Shaping a minibinder against TsaE

A phenylalanine sits in a loop of the target, just ahead of a strand whose backbone is open to pairing, with a cluster of glutamates nearby. The target is the tRNA threonylcarbamoyladenosine biosynthesis protein TsaE from an Alphaproteobacteria bacterium, and the design facing it is a 64-residue minibinder.

Target sequence: MKHISDNEKDTSRIAAALAEDLQPGNVLLLHGTLGMGKTVFARALIRALTNQHDIDVPSPTFTLVQLYDGLTCPIYHYDLYRIEHPDEIFELGWDDALADGITIVEWPDRLGPYKPPLSLDITLSNADNDPNKREILIEKNA

Starting binder: SPPGERVLAYMRLPDPFGEPYFAKIYEQRGEVKLEFSEKAKKREDIMEEFREAFEEYLERLRRR

Co-folded model of the target and the binder:
Amino acid sequence: MKHISDNEKDTSRIAAALAEDLQPGNVLLLHGTLGMGKTVFARALIRALTNQHDIDVPSPTFTLVQLYDGLTCPIYHYDLYRIEHPDEIFELGWDDALADGITIVEWPDRLGPYKPPLSLDITLSNADNDPNKREILIEKNA
Amino acid sequence: SPPGERVLAYMRLPDPFGEPYFAKIYEQRGEVKLEFSEKAKKREDIMEEFREAFEEYLERLRRR
């Protein structure tokens, strides 16, 4: 499914709508280059999944994984930009995330061989040569 | 996760000569705590870096 987003508010609305379809065990892989709005999308997902519309969801620097108390399950937010080897994820709660929660992953290529076989792949890219517009592609990987 | 703990965050610092250092932030009995990996416990400078990140996390948590 392809969407065009005119601004961060549109990006947030698209993410919030997707959140309504998520269940425990779902893994969302957020693709896109730096500055494409991956964290904006993740924040909107987390705000919807927690029903806390003012929470701060930063892009982690030292904190590669932050957990949030979702309405139905824990929400795991991974930013894998800084990991150097895929095996590191097992020190970062990966097994618990897959077992119990909804998992949101920025920079998912860093997962390497540990990419889940079933995931939602969300790609944010520029649209129409407009620096404010994004193309958001949502694909079920089955 | 051990029983009675609620993990809030996981942290990582690189080691250019080996495996990274890890730490986690967790809640137990209403208290927010920091736990270091065994490798990190052997390096006071690494523990201090994690403590600084932990304090920044706590400051952001209080602003909610």
């Amino acid at each position: 499914m392809k969407h065009i987003s005119d601004n961060e508010k549109d990006t947030s609305r698209i993410a919030a709508a997707l959140a309504e379809d998520l269940q425990p065990g779902n893994v969302l892989l957020l693709h896109g280059t730096l500055g494409m709005g991956k964290t904006v999308f993740a924040r909107a997902l987390i705000r919807a999944l927690t029903n806390q519309h003012d929470i701060d969801v930063p892009s982690p620097t030292f904190t590669l994984v932050q957990l949030y108390d979702g309405l139905t399950c824990p929400i795991y937010h991974y930013d894998l930009y800084r990991i150097e080897h895929p095996d590191e994820i097992f020190e970062l709660g990966w097994d618990d995330a897959l077992a119990d929660g909804i998992t949101i992953v920025e920079w998912p290529d860093r997962l390497g061989p540990y990419k889940p076989p079933l995931s939602l792949d969300i790609t944010l890219s520029n649209a129409d040569n407009d620096p404010n517009k994004r193309e958001i592609l949502i694909e079920k990987n089955a | 996760s051990p029983p009675g703990e609620r993990v809030l965050a996981y942290m990582r610092l690189p080691d250019p000569f080996g495996e990274p250092y890890f730490a986690k932030i967790y809640e137990q009995r209403g208290e927010v705590k920091l736990e270091f990996s065994e490798k990190a416990k052997k390096r006071e400078d690494i523990m201090e870096e994690f403590r600084e990140a932990f304090e920044e996390y706590l400051e952001r948590l209080r602003r909610r």

All structures and outcomes here are computed predictions, and none has been tested by experiment.

At the start, the binder's first strand pairs with the target from Phe62 to Leu67. Its second strand meets the target helix carrying Glu88, and its second helix lies by the target loop around Pro58 and Phe62. Each mutant is made from and compared with the reference, meaning the best design so far.

If A9L and R12Y are introduced, the prediction is a large loss of binding. In the binder's first strand, Ala9 rests against target Gln66, while Arg12 forms salt bridges with target Glu84 and Glu88 and a hydrogen bond to the backbone of Arg82. Tyrosine cannot supply that charge, and leucine needs more room than alanine. The mutant has no reliable modelled placement, so either could be responsible.

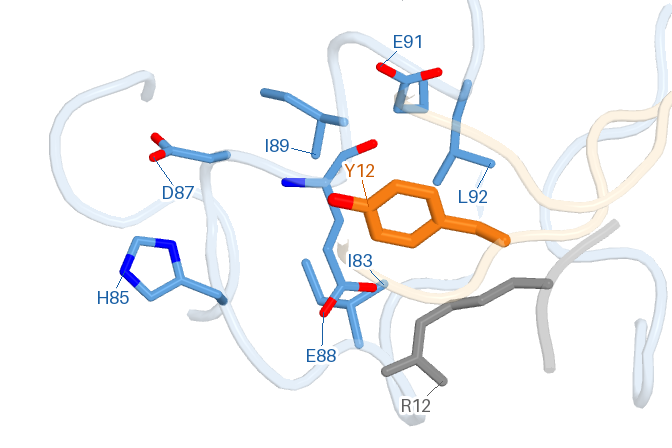
R12Y is laid onto the earlier design's pose near target Ile83, Glu88 and Leu92, with the old side chain gray, the new one orange and target residues blue. The close-ups each come from a single predicted structure, whose polar contacts are dashed; the discussion ignores those that don't recur across predictions.

Against the reference, the R6N and F22N mutant loses heavily on predicted affinity. Binder Arg6, in the first strand, pairs with target Asp69, and binder Phe22, in the second, covers target Glu88, Glu91 and Leu92. The asparagines remove a charge and a broad nonpolar face at once. No convincing complex emerges, and the two effects cannot be separated.

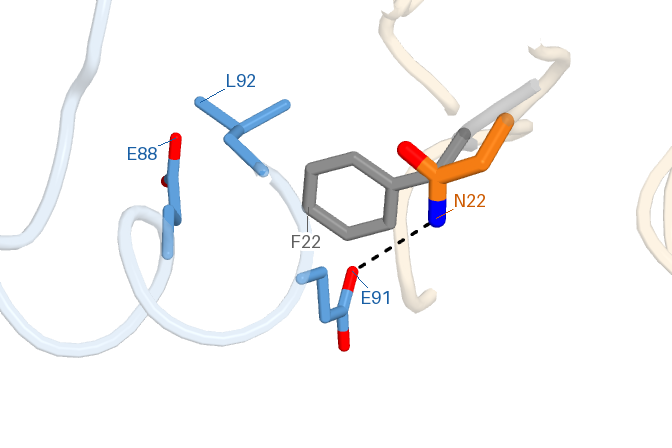
F22N is shown beside target Glu88, Glu91 and Leu92.

With L8Y and R12N, modelled binding is greatly diminished. Binder Leu8 bonds to target Leu67 through its backbone, which tyrosine could in principle also do. Asparagine at position 12 lacks arginine's reach and charge, making it the likelier cause, though the mutant's placement is too uncertain to confirm that.

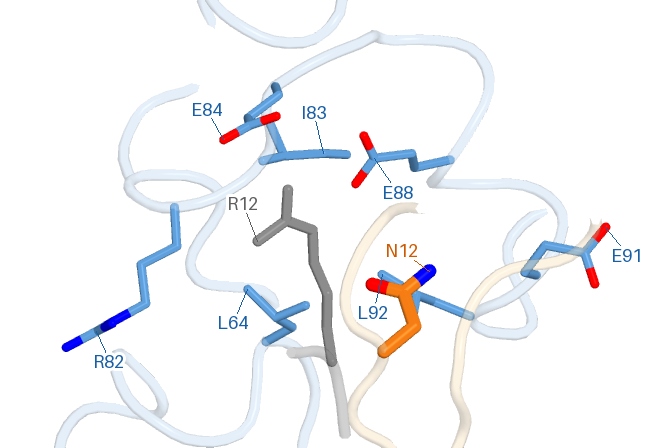
R12N is shown among target Leu64, Arg82, Glu84 and Glu88.

If Y57F and R60E are introduced in the second helix, the predicted verdict is a large improvement. Binder Tyr57 has no lasting target contact, whereas Phe57 grazes target Pro60 and Gln66. Binder Glu60 gives up the arginine's salt bridge to target Asp56 but stays against Pro58.

Nearby, binder Ala53 now meets target Thr61, and binder Glu56 lies against target Pro60 and hydrogen bonds to the Thr61 backbone. The helix may be settling more snugly onto the loop, though neither replacement can take the credit alone. Both are carried into the new reference.

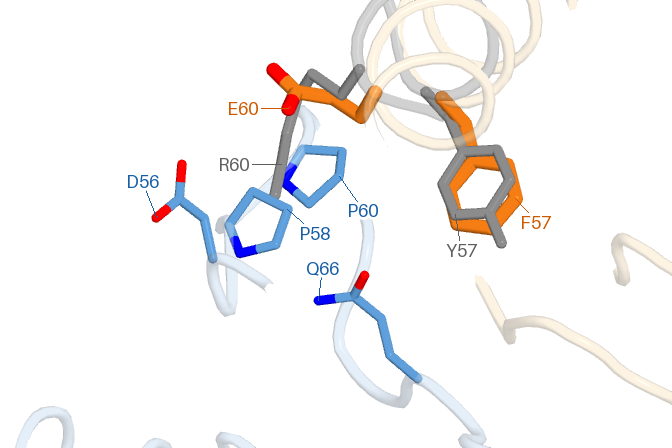
Y57F and R60E are shown with target Asp56, Pro58, Pro60 and Gln66.

Against this reference, R12V loses badly on predicted affinity. Besides its salt bridges, binder Arg12 lays its long side chain along target Leu64 and Ile83 and pairs its backbone with Phe62. Valine suits a strand but is short and neutral, and no dependable bound structure results. This single replacement shows that the arginine side chain matters, probably for both length and charge.

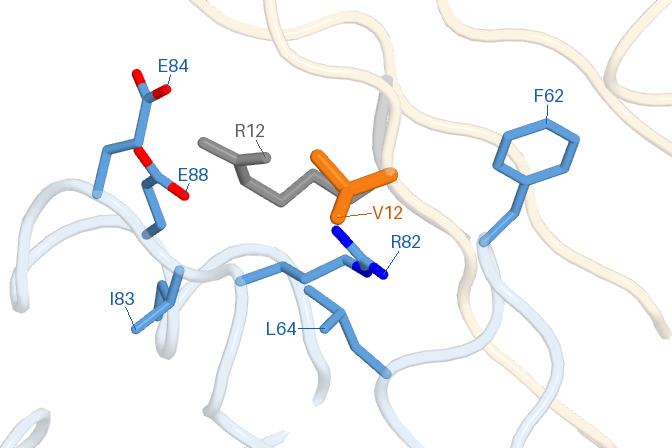
R12V is shown with target Phe62, Leu64, Ile83, Glu84 and Glu88.

With R6H, expected binding is diminished. Binder Arg6 lies against target Asp69 and forms a salt bridge with it, while histidine keeps only a hydrogen bond. A shorter, mostly neutral side chain seems a poorer partner for the carboxylate.

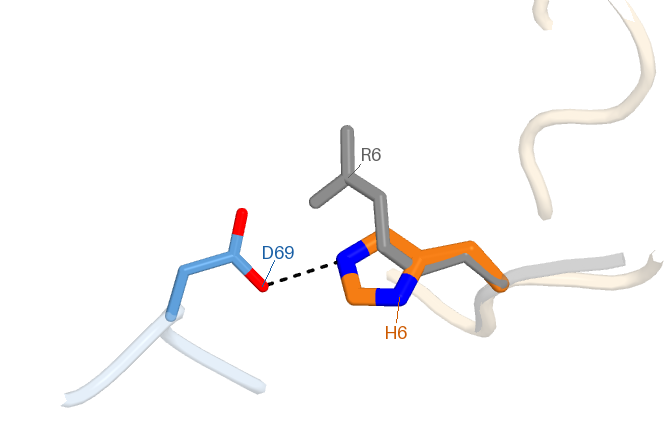
R6H is shown next to target Asp69.

If R64E is introduced at the binder's C terminus, the forecast is severe impairment. In the reference, binder Arg64 hydrogen bonds to target Gln66 and leans on Tyr68. Glutamate leaves both and only brushes target Asp54, Ile55 and Asp56. Losing those contacts and placing an acid near two aspartates could each contribute.

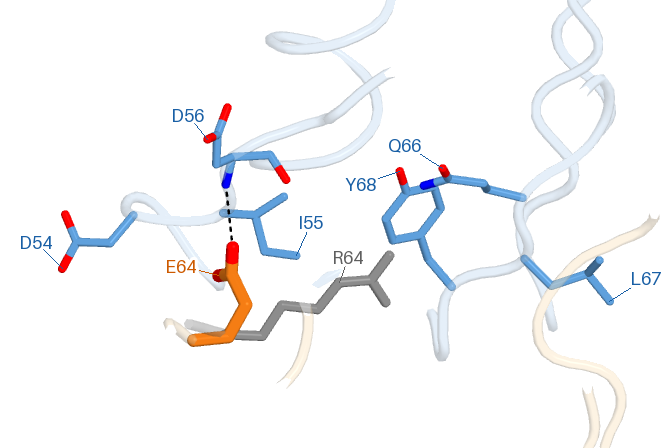
R64E is shown with target Asp54, Asp56, Gln66 and Tyr68.

Against the reference, V7P wins on predicted affinity. Valine and proline at this first-strand position both touch target Leu67, so the contacts do not explain the gain. Proline often disrupts strands, but here its ring may hold the backbone in a shape suited to pairing. V7P joins Y57F and R60E in the reference.

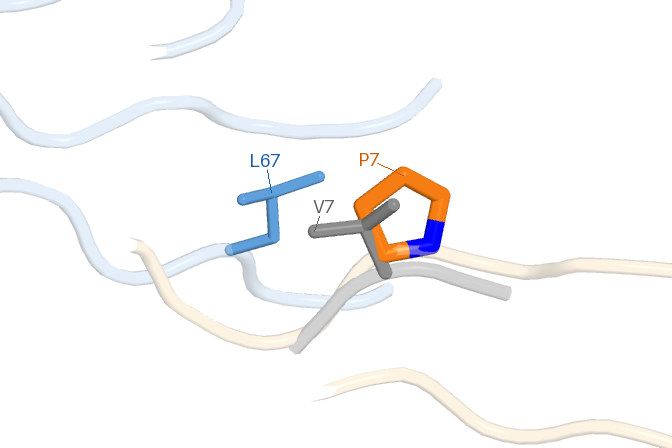
V7P is shown against target Leu67.

With A53L and E56W in the second helix, computed binding falls sharply. Binder Leu53 keeps target Phe62 but loses Thr61, and binder Trp56 trades the glutamate's hold on target Pro60 and Thr61 for glancing contact with Thr63 and Gln66. Binder Met11, Arg12 and Leu13 all lose contacts with target Phe62, and binder Glu60 ends up near the like charge of target Asp56. Despite new contacts elsewhere, the added bulk appears to unseat the loop.

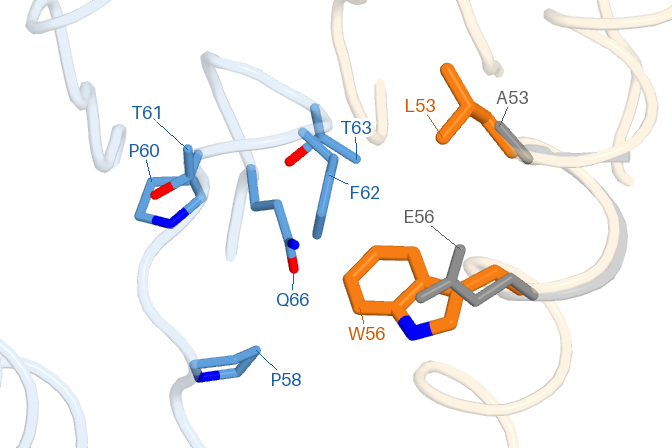
A53L and E56W are shown with target Pro60, Thr61, Phe62, Thr63 and Gln66.

If L13D is introduced in the first strand, binding is predicted to be far weaker. Binder Leu13 sits against target Phe62, which aspartate hardly reaches, and a carboxylate is a poor match for an aromatic face. Binder Pro14 and Phe50 pick up contact with the ring, but binder Arg12 loses target Ile83, and binder Glu56 loses target Pro60 and the Thr61 backbone.

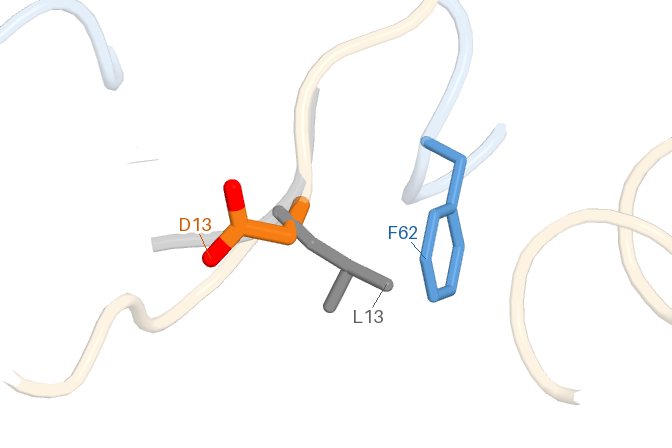
L13D is shown beside target Phe62.

Against the reference, L13V with E60Q loses by a wide margin on modelled affinity. Binder Val13 still touches target Phe62, and binder Gln60 keeps target Pro58 while adding a hydrogen bond to Gln66. However, binder Glu56 lets go of target Pro60 and Thr61. That loss may outweigh the gains, although which replacement causes it is unresolved.

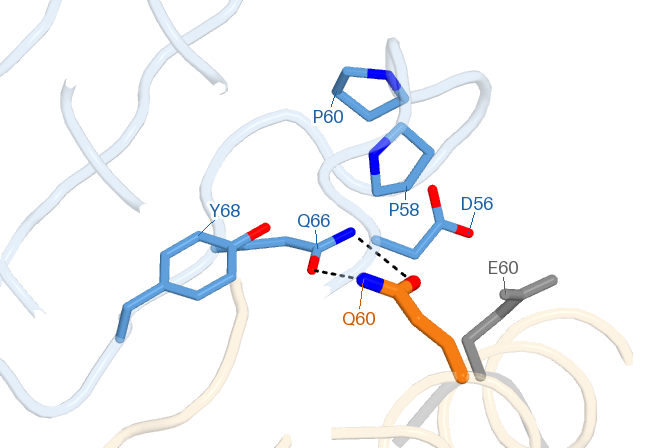
E60Q is shown with target Asp56, Pro58, Pro60 and Gln66.

With E31V, predicted binding is roughly preserved. This position in the binder's third strand makes no persistent target contact as either glutamate or valine, which probably explains why removing the charge matters so little. The reference keeps its glutamate.

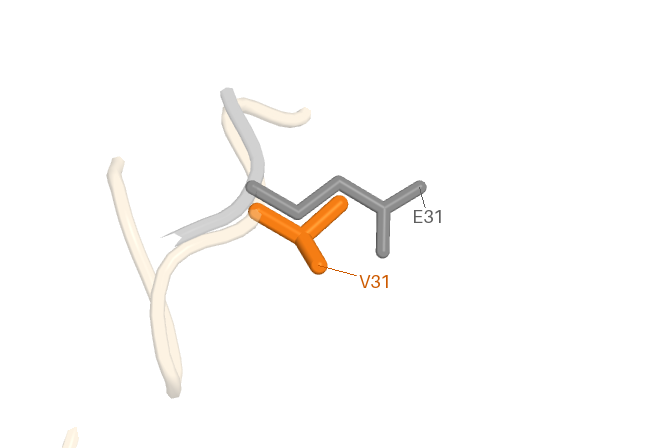
E31V is shown with no target residue close enough to draw.

If R6E and E56A are introduced, the expected result is much poorer binding. Binder Glu6 reverses the charge that pairs with target Asp69, and binder Ala56 has no side-chain group to hydrogen bond with target Thr61. Neither new residue stays in contact with the target, so both may contribute. New contacts from binder Phe57 to target Gln66 and binder Arg64 to target Ile55 apparently do not compensate.

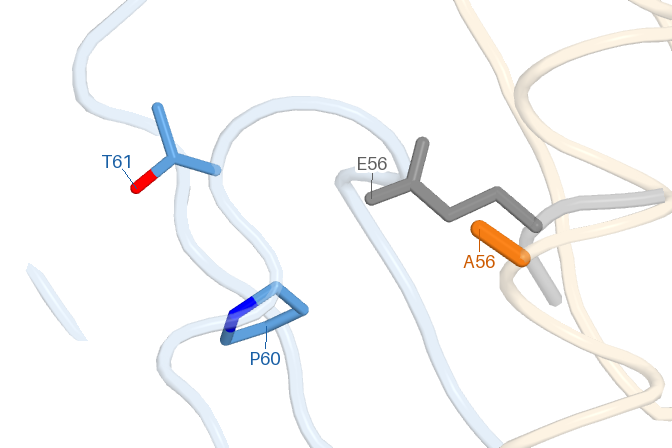
E56A is shown with target Pro60 and Thr61.

Against the reference, L58V about ties on predicted affinity. Although it lies in the binder's second helix, position 58 does not engage the target with either side chain. Its neighbour Phe57 gains contact with target Gln66 to no clear benefit, and the replacement is not kept.

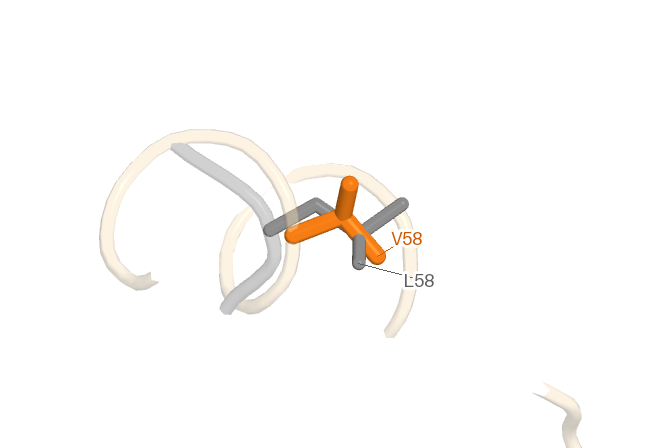
L58V is shown with no target residue within drawing distance.

With P7G and L13P, modelled binding is much reduced. Binder Pro7 and Leu13 meet target Leu67 and Phe62 at opposite ends of the paired stretch. Glycine adds flexibility, while proline at position 13 removes a backbone hydrogen bond donor along with the leucine side chain. Either could disturb the strand, but there is no trustworthy complex to inspect.

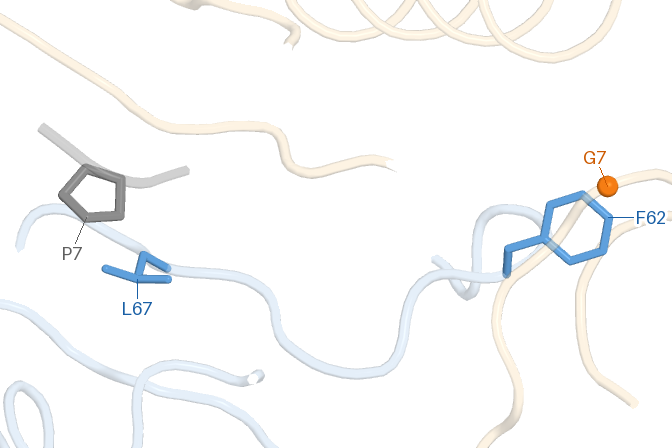
P7G is laid onto the earlier design's pose, with target Phe62 and Leu67.

If Y10Q and E56V are introduced, the computed verdict is a major impairment. Binder Tyr10 pairs its backbone with target Leu64 and Val65 and nestles among Val65, Leu67, Leu92 and Gly93. Glutamine offers that largely nonpolar patch no ring, and valine cannot reproduce binder Glu56's hydrogen bonds to target Thr61. The mutant cannot be placed reliably, and both losses are plausible causes.

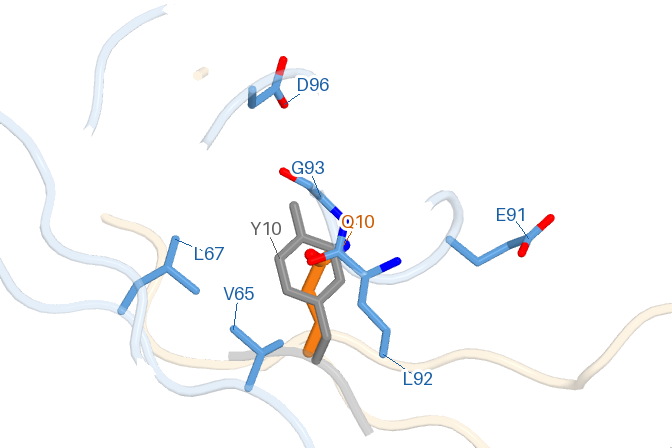
Y10Q is shown among target Val65, Leu67, Leu92 and Gly93.

Against the reference, Y10F with F22L falls far behind on predicted affinity. Binder Tyr10 and Phe22 both touch target Leu92, from the first and second strands. The replacements remove a hydroxyl from one and the ring from the other, leaving no well-defined binding mode. Hydrophobicity alone seems insufficient here, though it is unclear which change matters more.

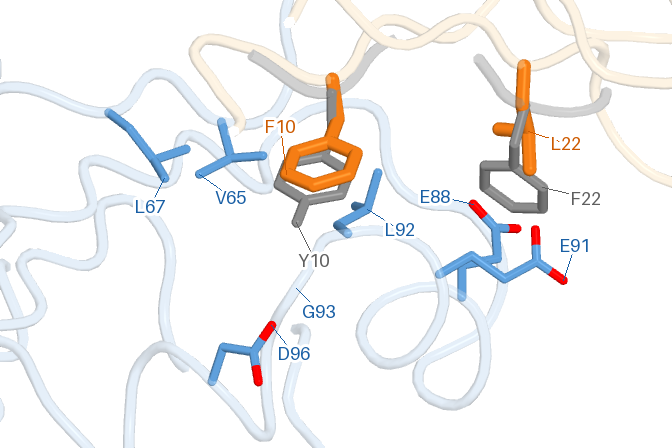
Y10F and F22L are shown with target Val65, Leu67, Glu88, Glu91 and Leu92.

With R64K, expected binding is strongly diminished. Binder Arg64 rests on target Tyr68, whereas lysine finds no stable partner. Since lysine and glutamate both fare poorly here, positive charge is probably not enough, and arginine's flat guanidinium group may be what suits the tyrosine ring.

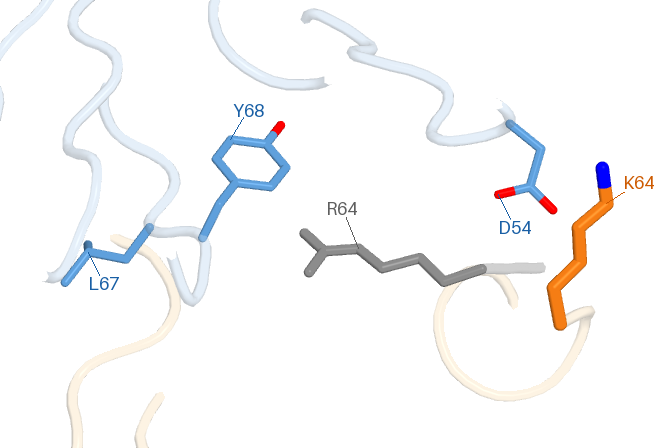
R64K is shown with target Asp54, Leu67 and Tyr68.

The best design overall carries V7P, Y57F and R60E. It is predicted to bind far better than the starting design, and its interface is modelled with confidence.

Final binder: SPPGERPLAYMRLPDPFGEPYFAKIYEQRGEVKLEFSEKAKKREDIMEEFREAFEEFLEELRRR

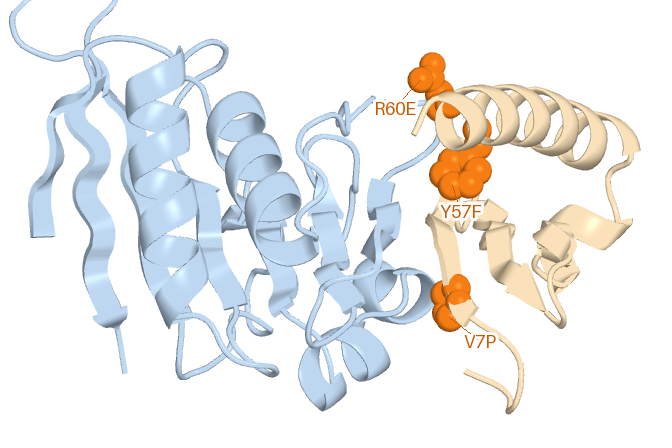
The whole final complex is shown with the target pale blue, the binder pale orange and the side chains of V7P, Y57F and R60E as orange spheres.

The predictions favor a binder that pairs a strand with target Phe62 to Leu67, using the backbone of its positions 8, 10 and 12. Along that strand they favor Arg12 for target Glu84 and Glu88, Arg6 for target Asp69, Pro7 beside target Leu67, and the nonpolar Leu13 against target Phe62. The binder's aromatic Tyr10 and Phe22 appear to suit the patch around target Leu92, although each is tested only alongside another replacement.

On the binder's second helix, the predictions favor Phe57 and Glu60 as a pair, with a small residue at position 53 and a Glu56 that can hydrogen bond to target Thr61, these last two also inferred from paired replacements. The binder's terminal arginine belongs beside target Tyr68, while its positions 31 and 58 tolerate valine. The changes to avoid are shortening or neutralizing the arginines at binder positions 6, 12 and 64, putting an acid against target Phe62, and crowding that residue's loop with bulky side chains.